Minibinder mutations against a PTHB1 N-terminal domain-containing protein

The target was a PTHB1 N-terminal domain-containing protein from Strongyloidea, possibly a single domain of it.

Target sequence: MPEHAYNMCTVPSPTTLQILVQSVGCVLTLYQGDQCVFSRSPLPALHPGPLSYCYPSSSLVTSNGGRLHSVKFSLLAGLGNTGKRVTFDWTFHLGDTCIDMAMEDTPPIQPSIICLCRYTVYCLTTGGTVRWQIRLEQVGTALMVYNVGSEYINLQNIYK

Starting minibinder, 63 residues: MKKKKKTYVITLHNGRGIVRVQVDIPDDDDDDEDEELLKAVREALRKHPPPKGSGVLVISPQQ

Folding the sequences together gives this model.
């Protein structure tokens, strides 16, 4: 039986929407519809944490132990039963616990990874360098990337 | 005083600057808290529209 889901994100697919689920035991399972495409523990994470799929680099951005890691999604999907080590494209030291993560991918703005920590919001390039950061005076509890040009404002992060 | 309020800080980064808006939400019944917070977020976005059509928002309870 699968463990309880802790985090999830969508992964692009030319056919059916794929969902990547991270369990409380840090098992990553990719679903396409109701079909399990793979289920692996390929990352050296001891605790689950926010994650997101980064479309421009086709990478999974994960958080663990006050760090962000980026890994090519094809490496995760292609591991099979071979060795369990993966090579990260980059690592960014947050210095704080990552509470939430989102992608800002609204044209004409260049895509960015938004990471909410307890007292800081980071905006990183898809290559893991800081575009900007904000210091928070109070612990942030909800993160949203919004688009004013659409008539719909999504606050799904409040309901996690 | 008999009123109970819960204070939130809405922090907006709109590509040009940072705006912080303090909002007080009534905490009497708790049945409408999420709806009132959503209304406050929408009003903050109306008052401080992002020049490039998108931005980042963080909500913090002030305690």
């Amino acid at each position: 039986m699968p463990e309880h889901a802790y985090n999830m994100c969508t992964v692009p697919s030319p056919t059916t929407l794929q969902i990547l689920v991270q369990s409380v035991g840090c098992v990553l399972t990719l679903y396409q519809g109701d079909q399990c495409v793979f289920s692996r523990s390929p990352l050296p994470a001891l605790h689950p944490g926010p994650l997101s799929y980064c479309y421009p680099s086709s990478s999974l951005v994960t958080s663990n132990g006050g760090r962000l890691h980026s890994v090519k999604f094809s490496l995760l999907a292609g591991l099979g039963n071979t060795g369990k080590r993966v090579t990260f494209d980059w690592t960014f030291h947050l210095g704080d616990t990552c509470i939430d993560m989102a992608m800002e991918d609204t044209p004409p703005i260049q895509p960015s990874i938004i990471c909410l920590c307890r007292y800081t919001v980071y905006c990183l390039t898809t290559g893991g360098t800081v575009r900007w950061q904000i210091r928070l005076e109070q612990v942030g509890t909800a993160l949203m990337v919004y688009n004013v040009g659409s008539e719909y404002i999504n606050l799904q992060n409040i309901y996690k | 005083m008999k009123k109970k309020k819960k204070t939130y800080v809405i922090t907006l980064h709109n590509g040009r600057g940072i705006v912080r808006v303090q909002v007080d939400i009534p905490d009497d019944d708790d049945d409408d808290e999420d709806e009132e917070l959503l209304k406050a977020v929408r009003e903050a976005l109306r008052k401080h529209p992002p020049p490039k059509g998108s931005g980042v928002l963080v909500i913090s309870p002030q305690q």

The site centred on an exposed strand of the target, T141 to N147, which paired with the binder's third strand. Target residues I114, L116, W132, I134 and L136 formed a hydrophobic patch on one side, and the binder's helix lay against L155 and Y159 on the other. All structures and effects on binding were computed, not measured. Mutations were always made in the binder, and each variant was compared with the template, the best design up to that point.

The first variant combined H13F, P50L, G53A and I59L, and predicted affinity decreased. In the template, binder G53 and I59 had made backbone hydrogen bonds to the target, while H13 lay on target W132 and I134 and P50 on Y146 and V148. The variant could not be placed reliably, leaving the cause open.

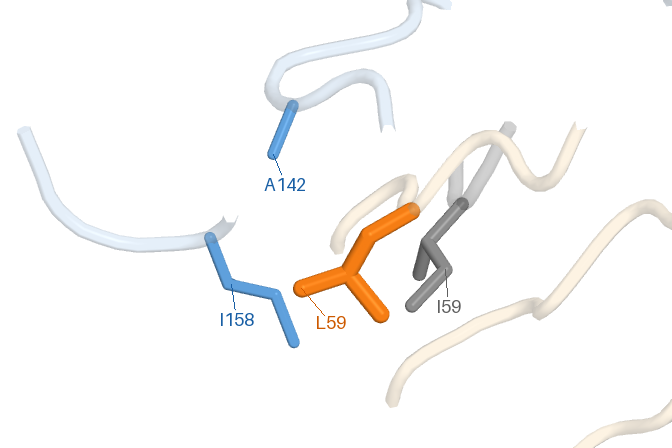
I59L near target A142 and I158, with the old side chain gray, the new one orange and target residues blue. Here and below, any dashes link polar atoms that lie close in one sampled model; the discussion ignores those that don't recur across predictions.

I18M, E33A and S54R together had a negative predicted effect. Binder R54 formed a salt bridge with target E104, where serine had made a hydrogen bond. However, M18 lost isoleucine's contact with target I134, and binder T11, H13 and R20 also lost contacts, which may have outweighed the new charge pair. Position 33 stayed off the interface.

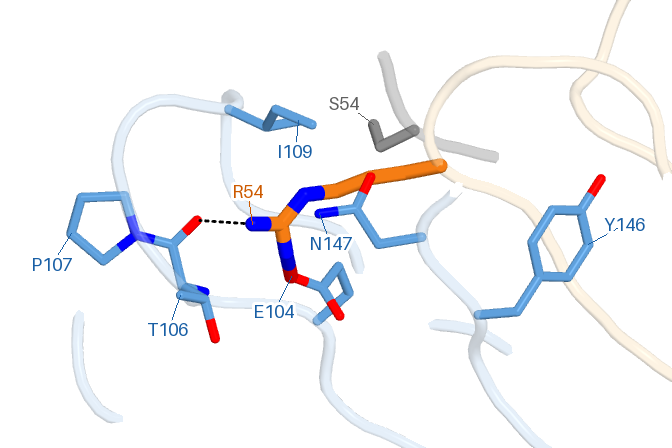
S54R among target E104, T106, I109 and N147.

With P51V, K52R and S54R, predicted affinity increased. Binder R54 lay along target E104, V145 and Y146 and hydrogen-bonded to T106, while V51 and R52 made no lasting contact. The binder's helix gained contacts with target Y159 and M144, although G53 lost its backbone bond to V148. Arginine's reach may have helped, but S54R had also been in the preceding variant, so its effect could not be separated from its companions. This became the template.

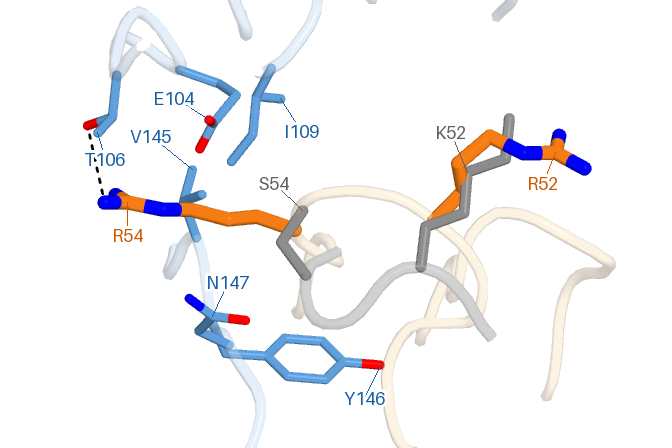
S54R and K52R, with target E104, T106, V145 and Y146.

Predicted affinity fell sharply with R20Q, D34L, P50E and R54P. Binder Q20 lost the hydrogen bond to the backbone of target R135, L34 lost Y159, and E50 lost Y146 to V148. P54 touched only target I109, giving up arginine's wider contacts. Proline also lacks a backbone NH and generally suits strands poorly.

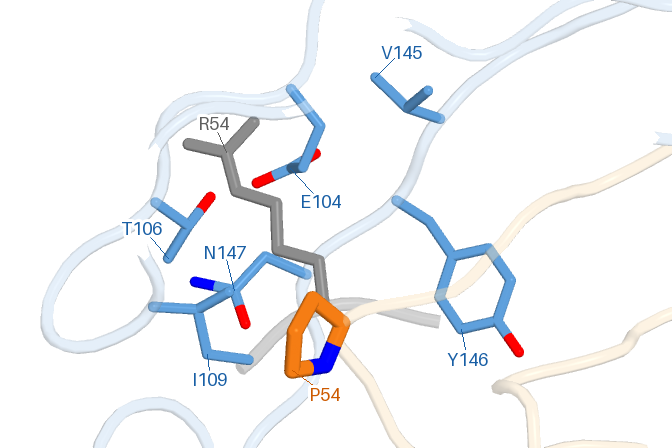
R54P beside target E104, T106 and I109.

The predicted effect of D34I, S60K and Q62R was strongly negative, and no dependable complex emerged. Binder D34 had touched target Y159, and Q62 had touched Q138. S60 had hydrogen-bonded to the backbone of target Q138 and V139, an arrangement that a long lysine probably could not reproduce.

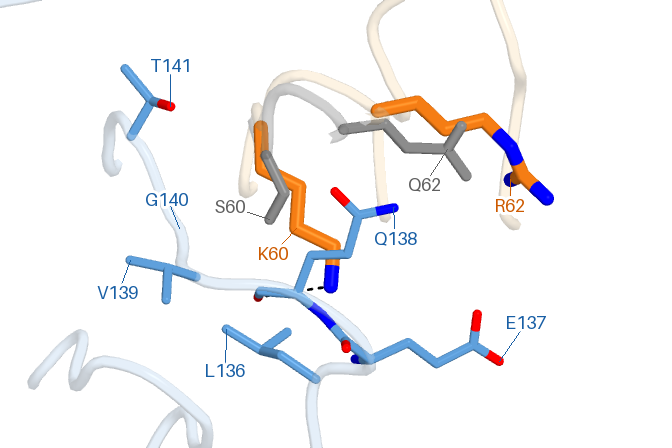
S60K and Q62R by target Q138 and V139.

V58W, S60T and Q63T brought a large decrease in predicted affinity. Binder V58 had rested on target L116 and L136. Tryptophan left L116 and spread over V121, W132 and I134, perhaps crowding binder H13, which lost I134. T60 kept a hydroxyl but not serine's hydrogen bonds, and position 63 made no contact.

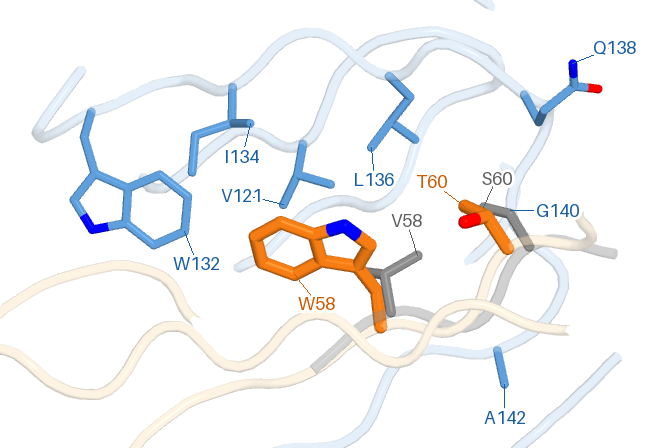
V58W and S60T, with target V121, W132, I134, L136 and Q138.

For L12F, H13V, L38Y and V56E, the predicted effect was negative. Binder F12 and V13 kept their partners, and Y38 traded target L155 and Y159 for M144 and a hydrogen bond to N157. E56 lost target W132 and put a negative charge near E104, making repulsion a plausible cause.

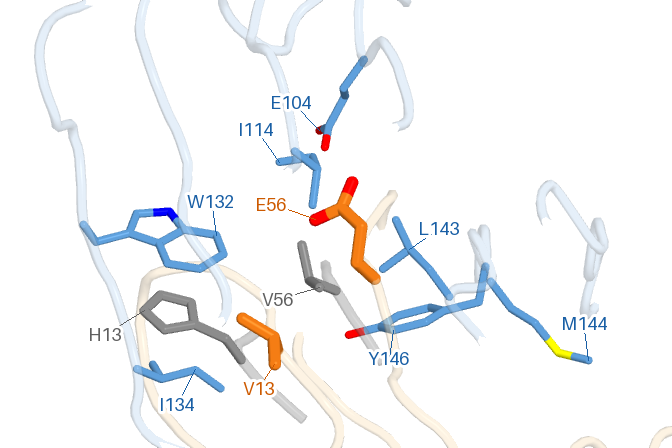
V56E and H13V near target E104, I114, W132 and I134.

L45Q, G53K and I59P lowered predicted affinity greatly, and the binder's position became uncertain. Binder L45 had covered target M144 and Y146, whereas G53 had only grazed the surface. I59 had paired with target T141 and A142, and proline, unable to donate a backbone hydrogen bond, probably disrupted that pairing.

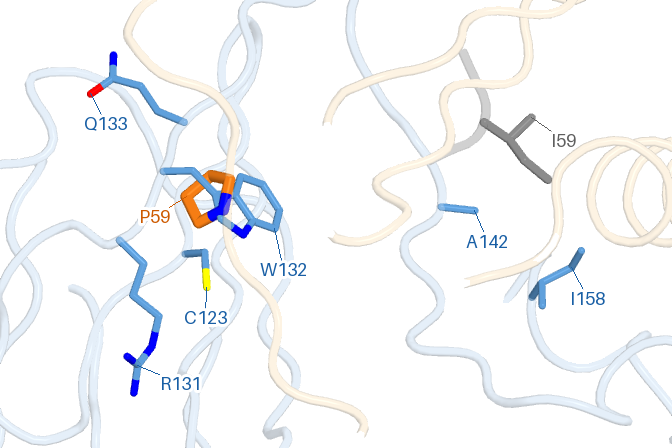
I59P, with the variant laid onto the earlier design's pose, and target residues including A142 and I158.

Predicted affinity decreased with P50I, V58I and I59V. Binder I50 lost proline's contacts, and I58 exchanged target L116 for V121. V59 kept the backbone bonds but no longer reached target I158. Even these conservative strand changes seemed to disturb the fit.

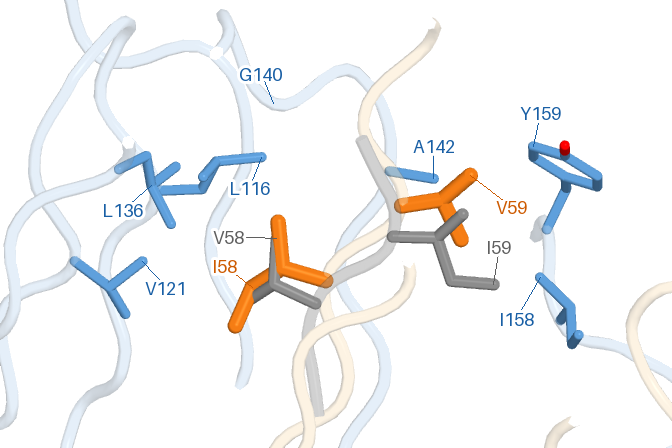
I59V and V58I among target L116, V121, A142 and I158.

L12R, L38F, G55S and S60I had a strongly negative predicted effect and gave no trustworthy binding mode. Binder L12 and G55 had both met target Y146, through side chain and backbone respectively, and L38 had touched L155 and Y159. Isoleucine at 60 removed the hydroxyl suited to the target's Q138 loop, though any of the four could have been responsible.

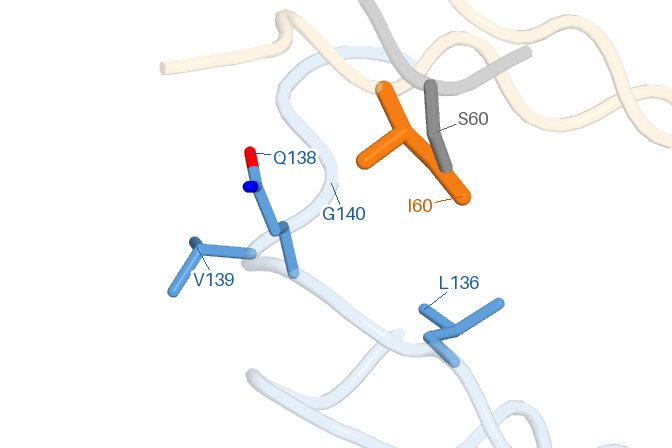
S60I beside target L136, Q138, V139 and G140.

With I18Y, R20F, V56L and L57Y, predicted affinity dropped steeply. Binder I18, V56 and L57 had lain against target I134, the I114 and W132 pair, and Y146 respectively. Enlarging all three may have crowded the interface, and phenylalanine could not replace R20's hydrogen bond, but the modelled complex was too uncertain to tell.

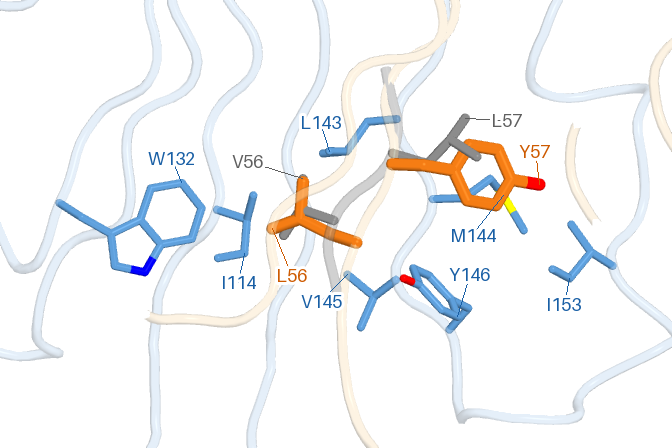
V56L and L57Y, with target I114, W132, M144 and Y146.

L37M, P50W and V58Q produced a large negative predicted effect, again without a reliable placement. Binder L37 had touched target Y159, and P50 the stretch from Y146 to V148. Glutamine at 58 would have set a polar amide against target L116 and L136, probably a poor match.

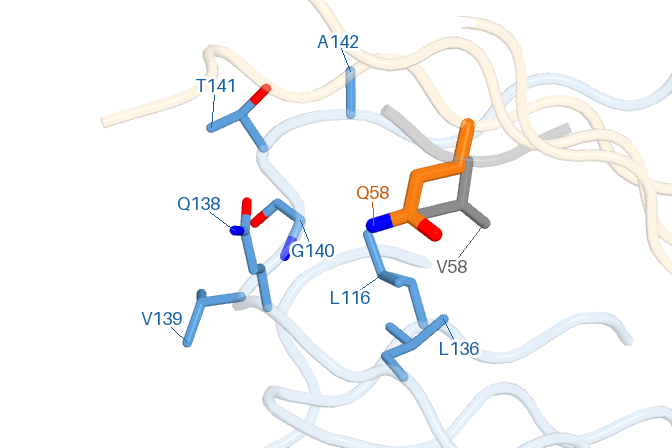
V58Q near target L116 and L136.

The predicted effect of V9L, H13Y, L37E and Q63N was positive. Binder L9 reached target Q138, which valine had not, and Y13 kept W132 and I134, a hydrophobic surface plausibly suited to its larger ring. E37 gave up target Y159, and N63 remained free. Binder R20 swapped its bond to target R135 for a salt bridge with E137, while L38 moved to M144. No mutation could be credited alone, and all four entered the template.

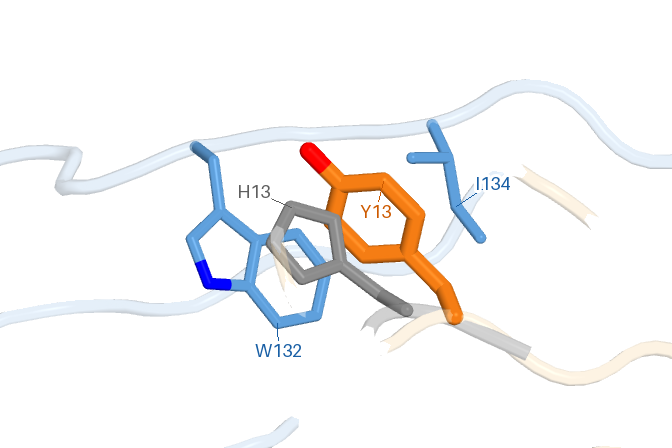
H13Y against target W132 and I134.

K6R, P50E and Q62L increased predicted affinity and were carried forward. Binder R6 made no contact, E50 lost proline's contacts with target Y146 and V148, and L62 touched Q138 as glutamine had. These changes did not explain the gain, which may have been indirect: binder R20 regained its bond to target R135, V41 met I158 and R42 met L155. P50E's earlier appearance in a much poorer variant thus said little about the mutation itself.

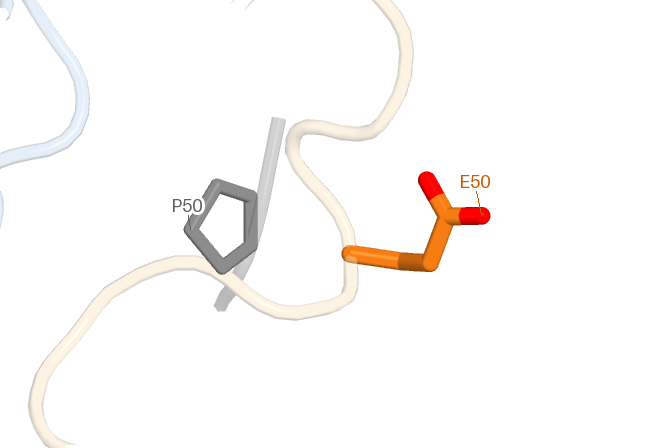
P50E, with the old binder laid onto the new pose and no target residue close enough to be drawn.

Predicted affinity decreased markedly with T11I, L45T and L62I. The binder shifted, and its I11 left target L136 for V121, W132 and I134, while I62 stayed on Q138. Binder L45 had spanned target Y146, V148, I153 and I158, but the shorter, more polar threonine kept only V148, possibly removing an anchor for the helix.

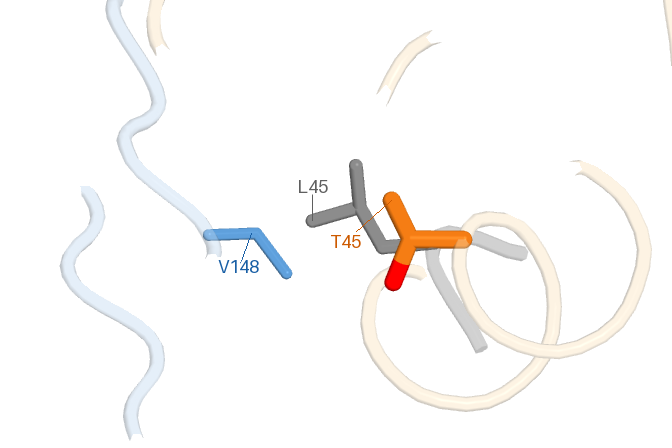
L45T beside target V148, with the old binder laid onto the new pose.

L9F, R54N, V56Q and P61A were strongly negative in their predicted effect. Binder N54 hydrogen-bonded to target N147 but lost the salt bridge that R54 made with E104 in this template. Q56 kept target I114 and W132, though a polar side chain likely suited them less well. F9 retained target Q138, and A61 only brushed T141, on which proline had rested.

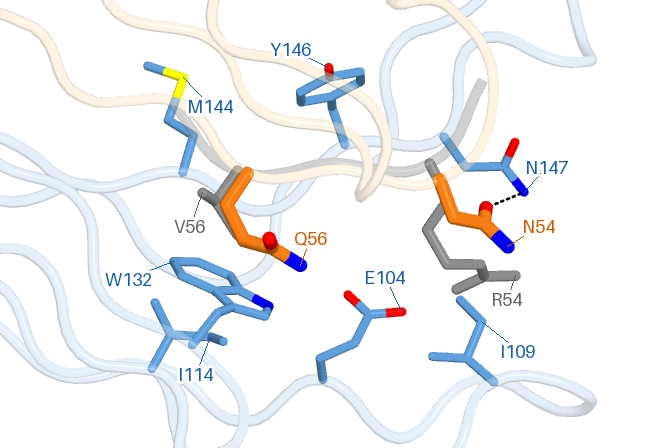
R54N and V56Q among target E104, I114, W132 and N147.

N14D, R54Y and V58A caused a large fall in predicted affinity. Binder position 14 remained marginal to target Y146. Y54 kept target I109 but lost E104 and N147, and A58 no longer reached L116. Losing both a charge pair and hydrophobic contact probably accounted for the result.

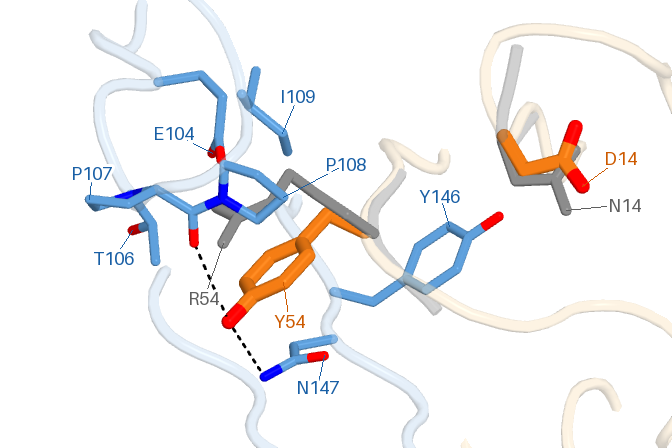
R54Y and N14D, with target E104, I109, Y146 and N147.

The best design overall was the variant that added K6R, P50E and Q62L to the previously retained V9L, H13Y, L37E, P51V, K52R, S54R and Q63N. Its predicted affinity was far above the starting design's, and its interface was modelled with confidence.

Final sequence: MKKKKRTYLITLYNGRGIVRVQVDIPDDDDDDEDEEELKAVREALRKHPEVRGRGVLVISPLN

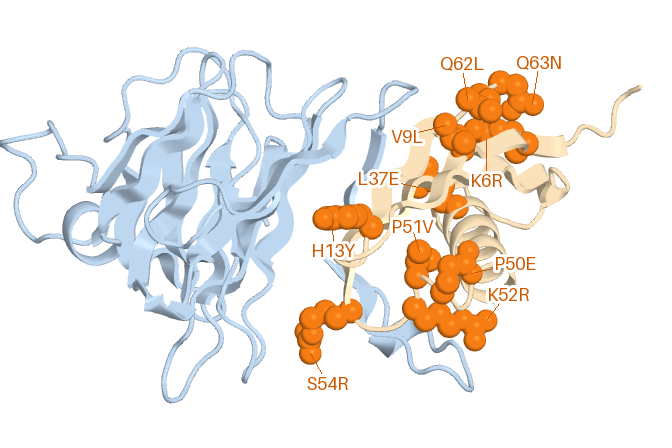
The whole final complex, with the target pale blue, the binder pale orange and side chains that differ from the start as orange spheres.

The predictions favored a binder whose G53, G55, L57 and I59 paired through the backbone with the target from V148 to T141. Along that strand they favored small hydrophobic valines at 56 and 58, facing target I114, W132, L116 and L136, isoleucine at 59, and serine at 60 for the backbone of Q138 and V139. Arginines at binder positions 54 and 20 complemented target E104 and E137. A ring at 13 and isoleucine at 18 covered the target patch at W132 and I134, and leucine at 45 held the helix against Y146, V148, I153 and I158.

The predictions disfavored variants with proline at binder position 54 or 59, polar side chains at 45, 56 or 58, a larger or smaller residue at 58, or any tested replacement of S60 or R54. Because mutations always came in groups, these preferences remained inferences from recurring patterns.